# A minibinder at the surface of a RimI-like enzyme

The binder covers a surface of exposed tyrosines, glutamate-rich strands and several loops, one bearing a tryptophan. This surface belongs to the target, a ribosomal protein S18 acetylase RimI-like enzyme from Paenibacillus. All structures and binding outcomes here come from computed models of the interface, untested by experiment.

Target sequence: MEIRRAQTKDLELISELSEVWEKEDVTYGLKKNTTQYLQQYLNQELWVVTENEIVVGYLLGEVKSNNGLSVFKESDSLYFELEEIYVHPQYREQGFGTALLKRMIGEELTDRGIYRITVSTANKDWTKVMDFYNKNGFKTWTMTMFK

Starting 94-residue binder: DDDVVVTVRYPRVRRRRRGRRRSAADISPAEVEALIRRLAKQYRLVQLLEVRAARRGRGFDVRLKLRRLYERPNPALADARIIPQLQDQAENLL

Predicted starting complex, target first:
Amino acid sequence: MEIRRAQTKDLELISELSEVWEKEDVTYGLKKNTTQYLQQYLNQELWVVTENEIVVGYLLGEVKSNNGLSVFKESDSLYFELEEIYVHPQYREQGFGTALLKRMIGEELTDRGIYRITVSTANKDWTKVMDFYNKNGFKTWTMTMFK
Amino acid sequence: DDDVVVTVRYPRVRRRRRGRRRSAADISPAEVEALIRRLAKQYRLVQLLEVRAARRGRGFDVRLKLRRLYERPNPALADARIIPQLQDQAENLL
């Protein structure tokens, strides 16, 4: 597997992956990403994981200035907001999602001196998603539930 | 693309930093509005159209009118993230 920054040539494939995600109906309120929307992340963080040169997953988010988030110290000047991470259903449980996340957290962000990360999820399978993030050192900050 | 109108309550404004303590009575609604305007610029997926703060007891009620700028894959999640983060930041910084 290879993990790299996305290029313009990848945007249509990433958009198609996000449509698979939408059709799975596993995340509340999710809609596919248009290529126009994804283009903005080429200047932020947009990463792909490939297997045999096939784009099988992506990660997107933004590095932001820490302006008073209560979970971080004043000395934590930057943090990464992880907005989306997705792996095609046929490639799940093969470590692609973990590899994407570890490449971002353990290498890319660390090399830039960024150690704080936030993530939010509306996935219907809360237990699985929480286990994934807990195993990678995340702690719960807030939780919203409905009836 | 509907605009979002919410009222965020700050039931008690407290100090976060030593040596810069201020009572809640020393914080004006205009200061709260200015702070929220600065914080909202950090969130590129929304545009703050209007902010109005009104004193409520030892805190403030802050009405926000936000425009969503882009269709997002998780629109409900983006709203659920941005509003609580603005509240958290403002409470921590006030």

Each mutant is built from, and compared with, the working design, the best binder so far. Residues belong to the binder unless marked as the target's.

## The interface loops, second helix and first strand

What follows from V6->L, L45->K and Q85->E? V6 lies off the interface in the first strand, loop residue L45 grazes target Y37, Y41 and E83, and Q85 in the second helix rests on target L69 and W141.

The modelled interface improves, and all three are kept. K45 hydrogen-bonds to both tyrosines and forms a salt bridge with target E83, plausibly offsetting E85's new proximity to the like-charged target E81. No substitution is tested alone here.

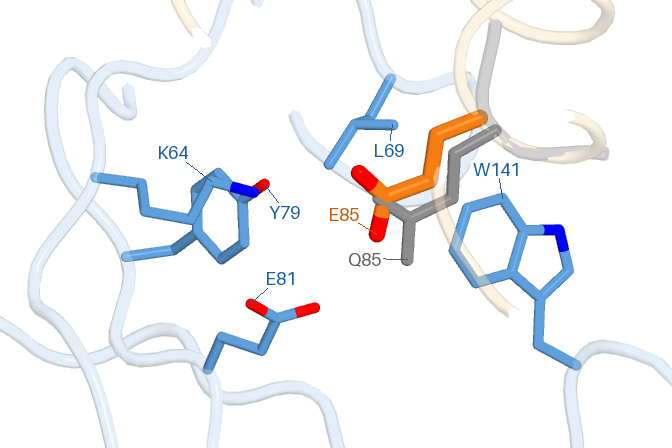
Q85->E near target L69, E81 and W141, with the old side chain gray, the new one orange and target residues blue. Dashes in these pictures mark polar contacts in a single prediction; the discussion ignores those that don't recur across predictions.

How do R44->I, R72->M and L93->I fare? In the loops, R44 hydrogen-bonds to target Q40 and pairs with target E62, while R72 leans on target Y37. L93 in the second helix meets target G68.

Predicted binding falls sharply, and the mutant cannot be placed reliably. Isoleucine cannot make R44's salt bridge, one possible cause.

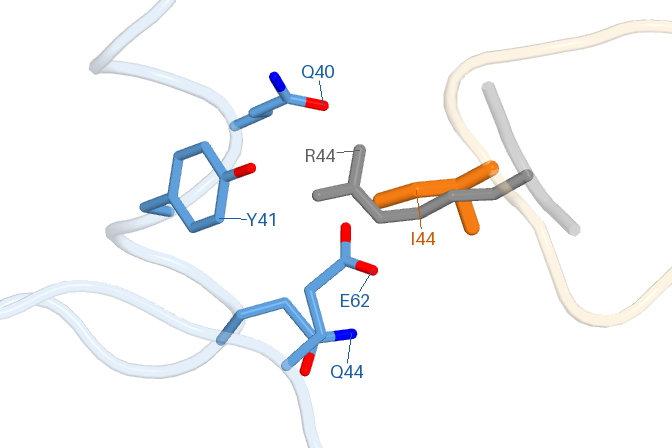
R44->I beside target Q40, Y41, Q44 and E62.

Does Y10->I matter, at a first-strand position without lasting target contact?

It is predicted to boost binding and joins the working design. I10 also stays off the target, and although P73 now touches target K31, the contacts offer no clear explanation.

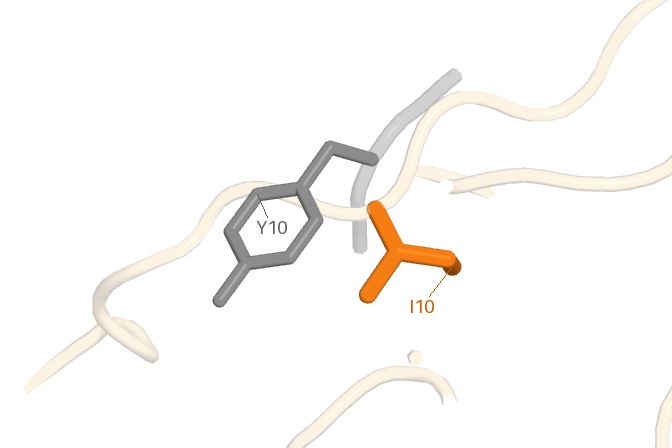
Y10->I, with no target residue near enough to draw.

What about R72->M, E85->K and D88->G? R72 now has no stable partner, E85 touches target L69, and D88 in the second helix hydrogen-bonds to target S70 and rests against target W141.

The modelled interface deteriorates severely, leaving no dependable arrangement. Glycine removes the hydrogen-bonding side chain and may loosen the helix, though the other substitutions could contribute.

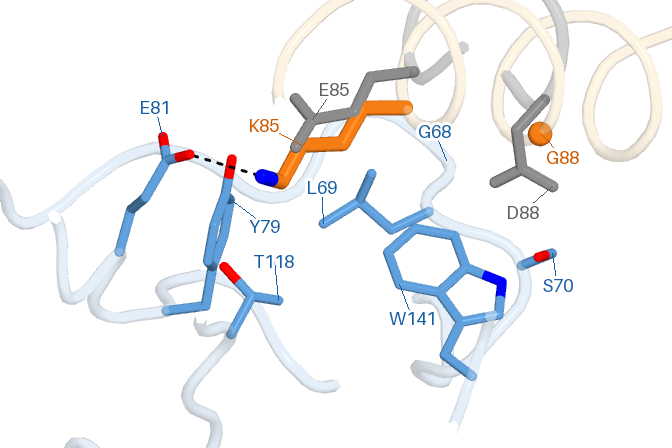
E85->K and D88->G near target L69, S70, E81 and W141.

How does the design respond to R72->E, R81->K and L93->N? R72 lacks a steady contact, R81 in the second helix lies against target S120, and L93 meets target G68.

The modelled interface improves, so all three carry forward. K81 forms a salt bridge with target E81, N93 hydrogen-bonds to the backbone of target N67, and E72 brushes target Y37. The added polar pairing may explain the shared gain.

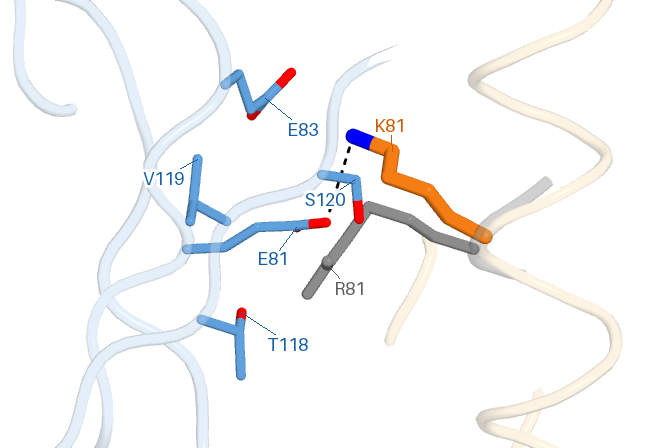
R81->K near target E81, E83 and S120.

## Around the target's tyrosines

What happens with E71->A, P73->K and Q89->K? Loop residue E71 skims target T34 and Y37. P73 sits against target N33 and Y37 and shares a backbone hydrogen bond with target K31. Q89 in the second helix contacts target N67 and L69.

The trio is predicted to diminish binding greatly. Without a trustworthy model of the complex, the cause remains open.

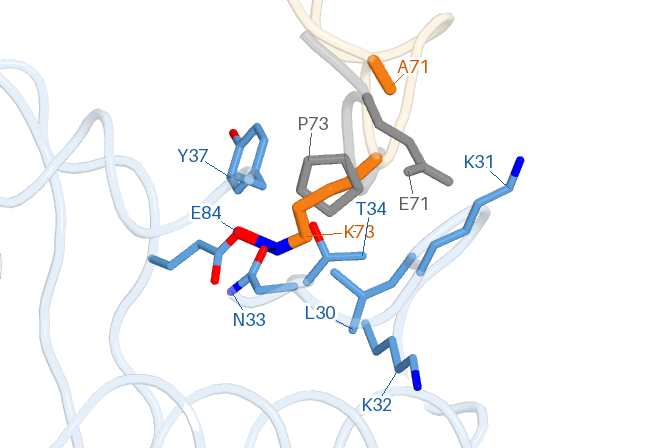
P73->K and E71->A near target K31, N33, T34 and Y37.

And L39->R, R44->F and P73->E? L39 in the first helix touches target N67, R44 engages target Q40, Q44 and E62, and P73 meets target K31, N33 and Y37.

Expected binding drops steeply, and the binder's placement becomes uncertain. Position 44 again loses its charge, a suggestive but unisolated link.

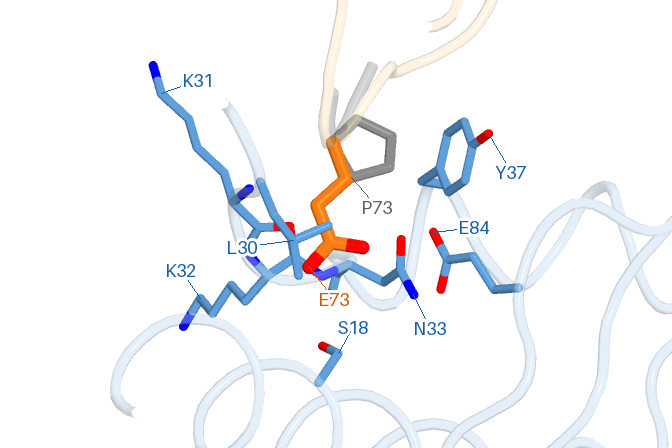
P73->E laid onto the earlier design's pose, near target K31, N33, Y37 and E84.

What does P73->Y do alone, given proline's contacts with target K31, N33 and Y37?

Predicted binding is about unchanged, and proline stays. Y73 only grazes target Y37 and loses the backbone bond, but E72 gains a hydrogen bond to target T34, perhaps compensating.

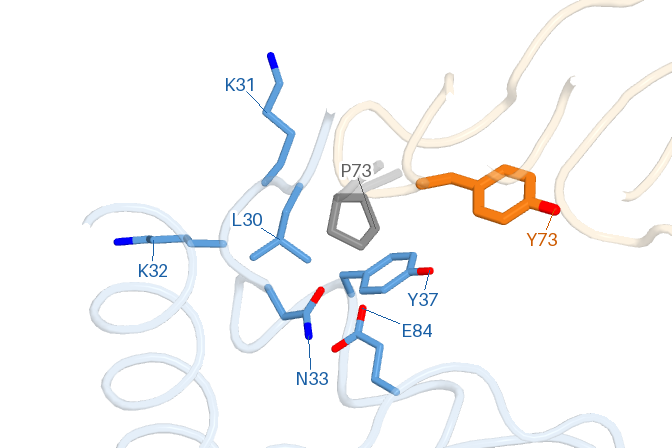
P73->Y beside target K31, N33 and Y37.

What is the effect of K45->H, where lysine bonds to target Y37, Y41 and E83?

The modelled interface deteriorates markedly. H45 holds no lasting contact, probably because histidine is shorter and mostly uncharged.

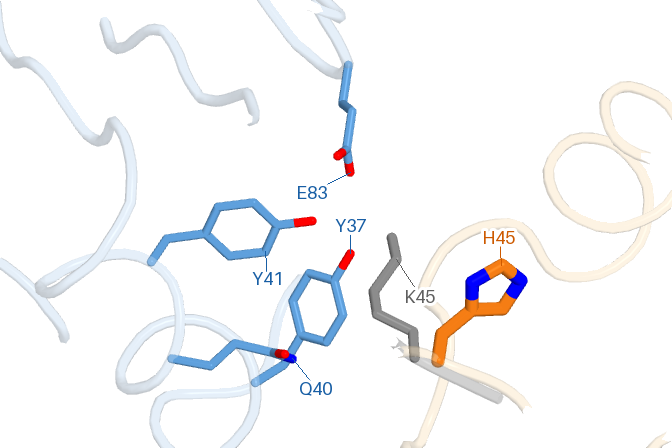
K45->H among target Y37, Q40, Y41 and E83.

## From the target's tryptophan to the binder's loops

How does P84->F fare in the second helix, where proline only brushes target T142?

It is predicted to boost binding and is retained. F84 lies against target W141 and T142, while E85 loses contact with that tryptophan. Aromatic packing probably helps, and removing proline may steady the helix.

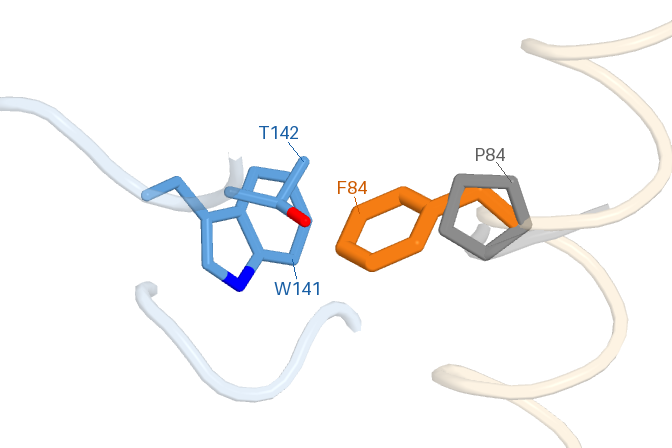
P84->F beside target W141 and T142.

What comes of the loop substitutions R12->E, A24->V and E71->P? Only E71 reaches the target, lightly, at T34 and Y37.

The modelled interface holds level, and none is adopted. P71 settles against target T34 and Q36, apparently adding little, while E12 and V24 remain off the interface.

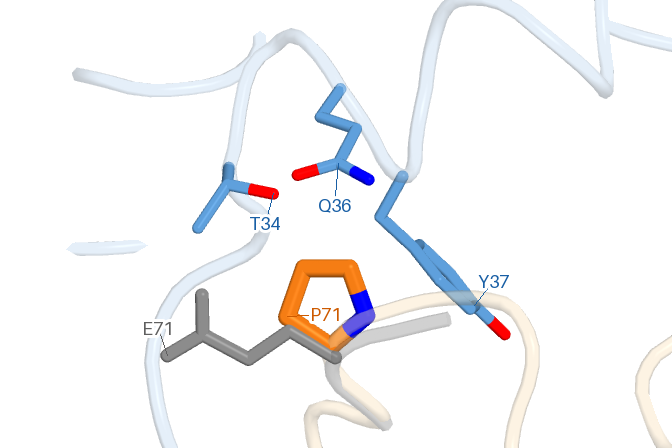
E71->P near target T34, Q36 and Y37.

Where do Y70->P, E72->L and P73->T lead? Loop residue Y70 covers target Y37 and Q40, E72 skims target Y37, and P73 meets target K31, N33 and Y37.

The modelled interface deteriorates greatly. T73 preserves proline's contacts and adds a hydrogen bond to target E84, and L72 rests on target Y37, but P70 loses touch. The missing tyrosine is a plausible, unproven cause.

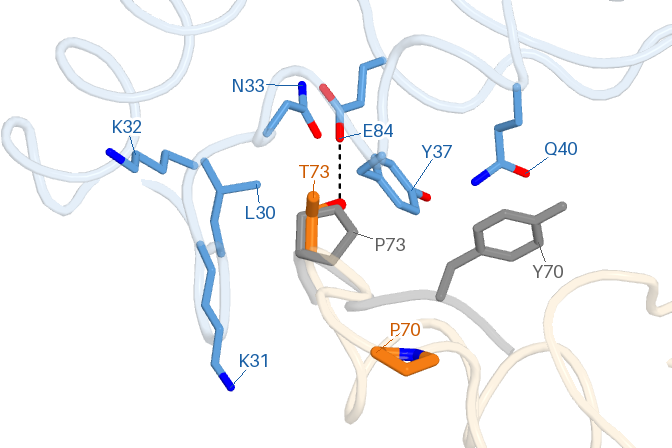
P73->T and Y70->P near target N33, Y37, Q40 and E84.

What if K45->L restores the starting residue, replacing the lysine bonded to target Y37, Y41 and E83?

The reversal is predicted to diminish binding sharply, with no reliable complex emerging. Leucine can make none of those polar bonds, which supports a role for K45 in the first mutant's gain.

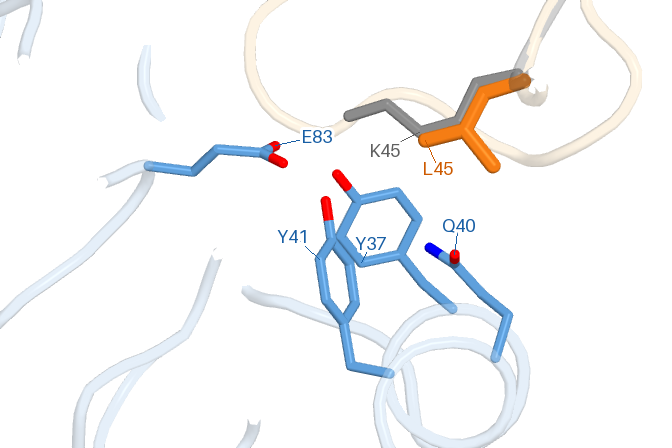
K45->L laid onto the earlier design's pose, among target Y37, Y41 and E83.

Does side-chain length matter in D88->E, where aspartate engages target S70 and W141?

Expected binding scarcely moves, so D88 remains. E88 keeps the hydrogen bonds to target S70 and adds one to target W141, while N92 loses contact with target G68. Either acid seems to fit.

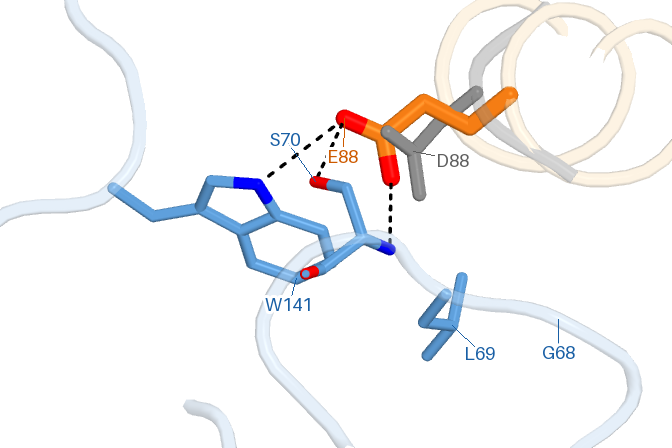
D88->E beside target G68, S70 and W141.

What does E71->P do by itself, replacing light contacts with target T34 and Y37?

The modelled interface is essentially as good as before, and E71 stays. Proline again meets target T34 and Q36, suggesting a tolerant position.

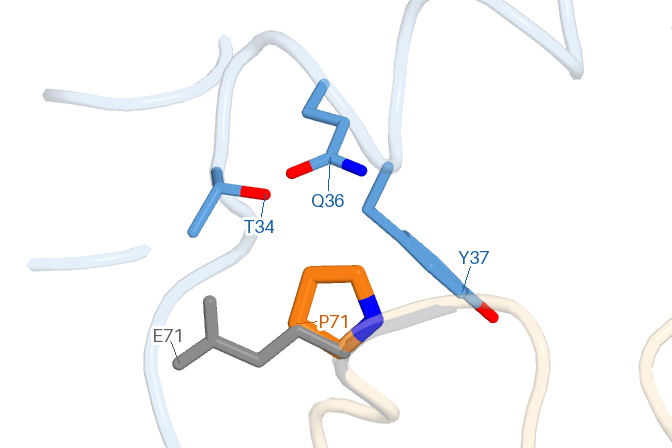
E71->P with target T34, Q36 and Y37.

## Along the target's strands

How do R44->K, K45->F and E72->L combine? R44 engages target Q40, Q44 and E62, K45 bonds to target Y37, Y41 and E83, and E72 grazes target Y37.

The modelled interface deteriorates, though less than with K45->H or K45->L. K44 keeps the salt bridge but loses the hydrogen bond to target Q40. F45 nestles against target Y37, Q40 and Y41, and K81 picks up target E83, which together may partly replace K45's bonds.

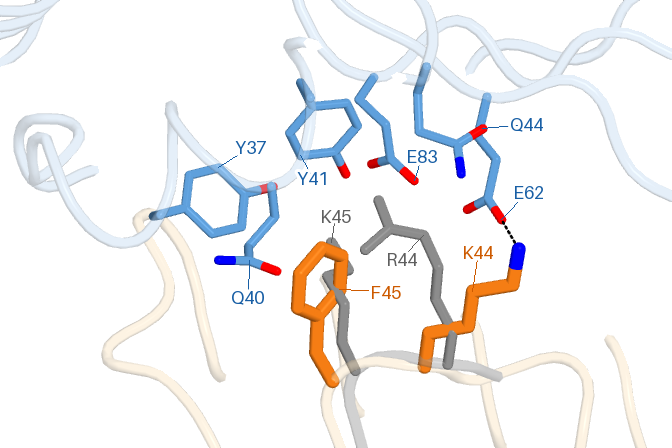
R44->K and K45->F near target Y37, Y41, E62 and E83.

What results from Q42->Y in the first helix, where glutamine lightly touches target K64, N67 and Y79?

Predicted binding falls heavily, and no convincing placement is found. The rigid, bulkier ring may not fit, though the sparse contacts cannot establish this.

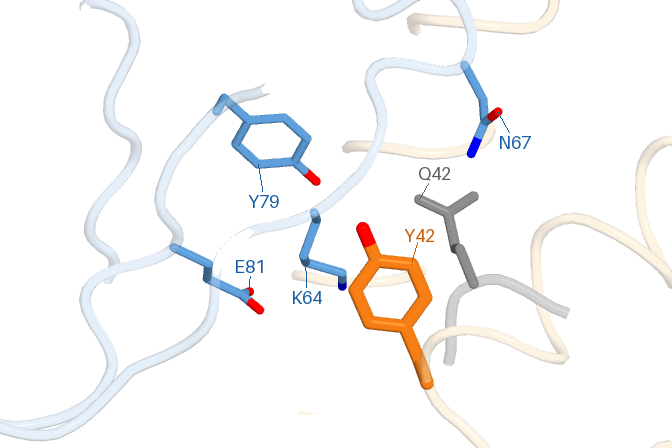
Q42->Y laid onto the earlier design's pose, near target K64, N67 and Y79.

What changes with K81->R, where lysine pairs with target E81 and touches target S120?

Predicted binding stays comparable, and lysine is kept. Arginine forms salt bridges with target E81 and E83, so either positive side chain appears suitable.

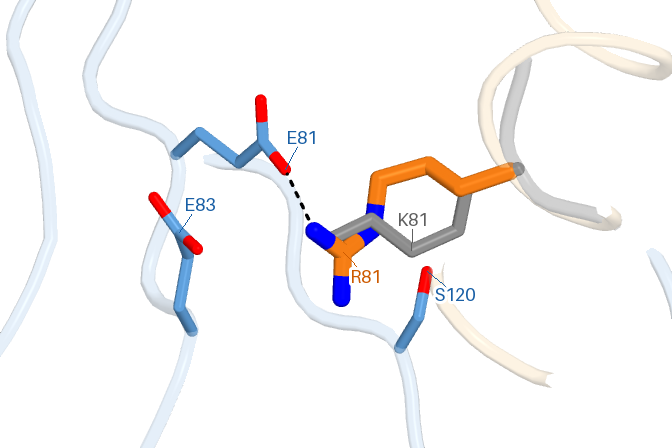
K81->R near target E81, E83 and S120.

## The whole interface

The best design overall is the working design reached with P84->F, which also carries V6->L, Y10->I, L45->K, R72->E, R81->K, Q85->E and L93->N. Its interface is confidently modelled and predicted to be far better than the starting one.

Final sequence: DDDVVLTVRIPRVRRRRRGRRRSAADISPAEVEALIRRLAKQYRKVQLLEVRAARRGRGFDVRLKLRRLYEEPNPALADAKIIFELQDQAENNL

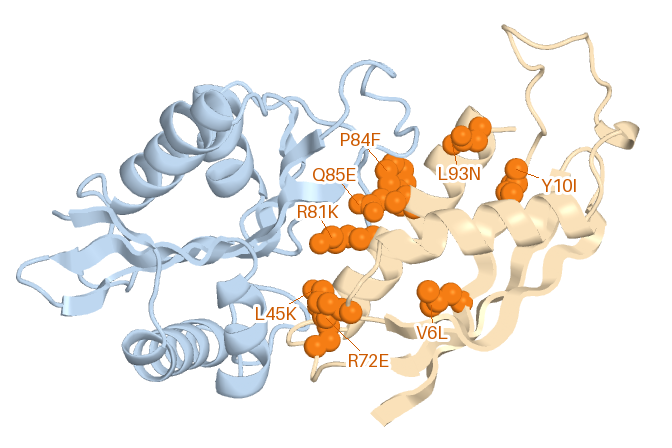
The final complex, with the target pale blue, the binder pale orange and side chains that differ from the start as orange spheres.

The predictions favor positive side chains facing the target's glutamates. The clearest case is lysine at 45, linking target Y37, Y41 and E83. Lysine or arginine serves at 81, and arginine at 44 suits target E62, although it is only ever changed alongside other residues.

Near target W141 and S70, the models favor phenylalanine at 84 and accept either acid at 88. Tyrosine at 70 appears worth keeping against target Y37, and isoleucine at 10 helps for unclear reasons. Position 71 tolerates proline and 73 tolerates tyrosine, without predicted gain.

The substitutions most clearly to avoid are histidine or leucine at 45 and tyrosine at 42. Combined mutants also argue, less directly, against hydrophobic residues at 44, proline at 70 and glycine at 88.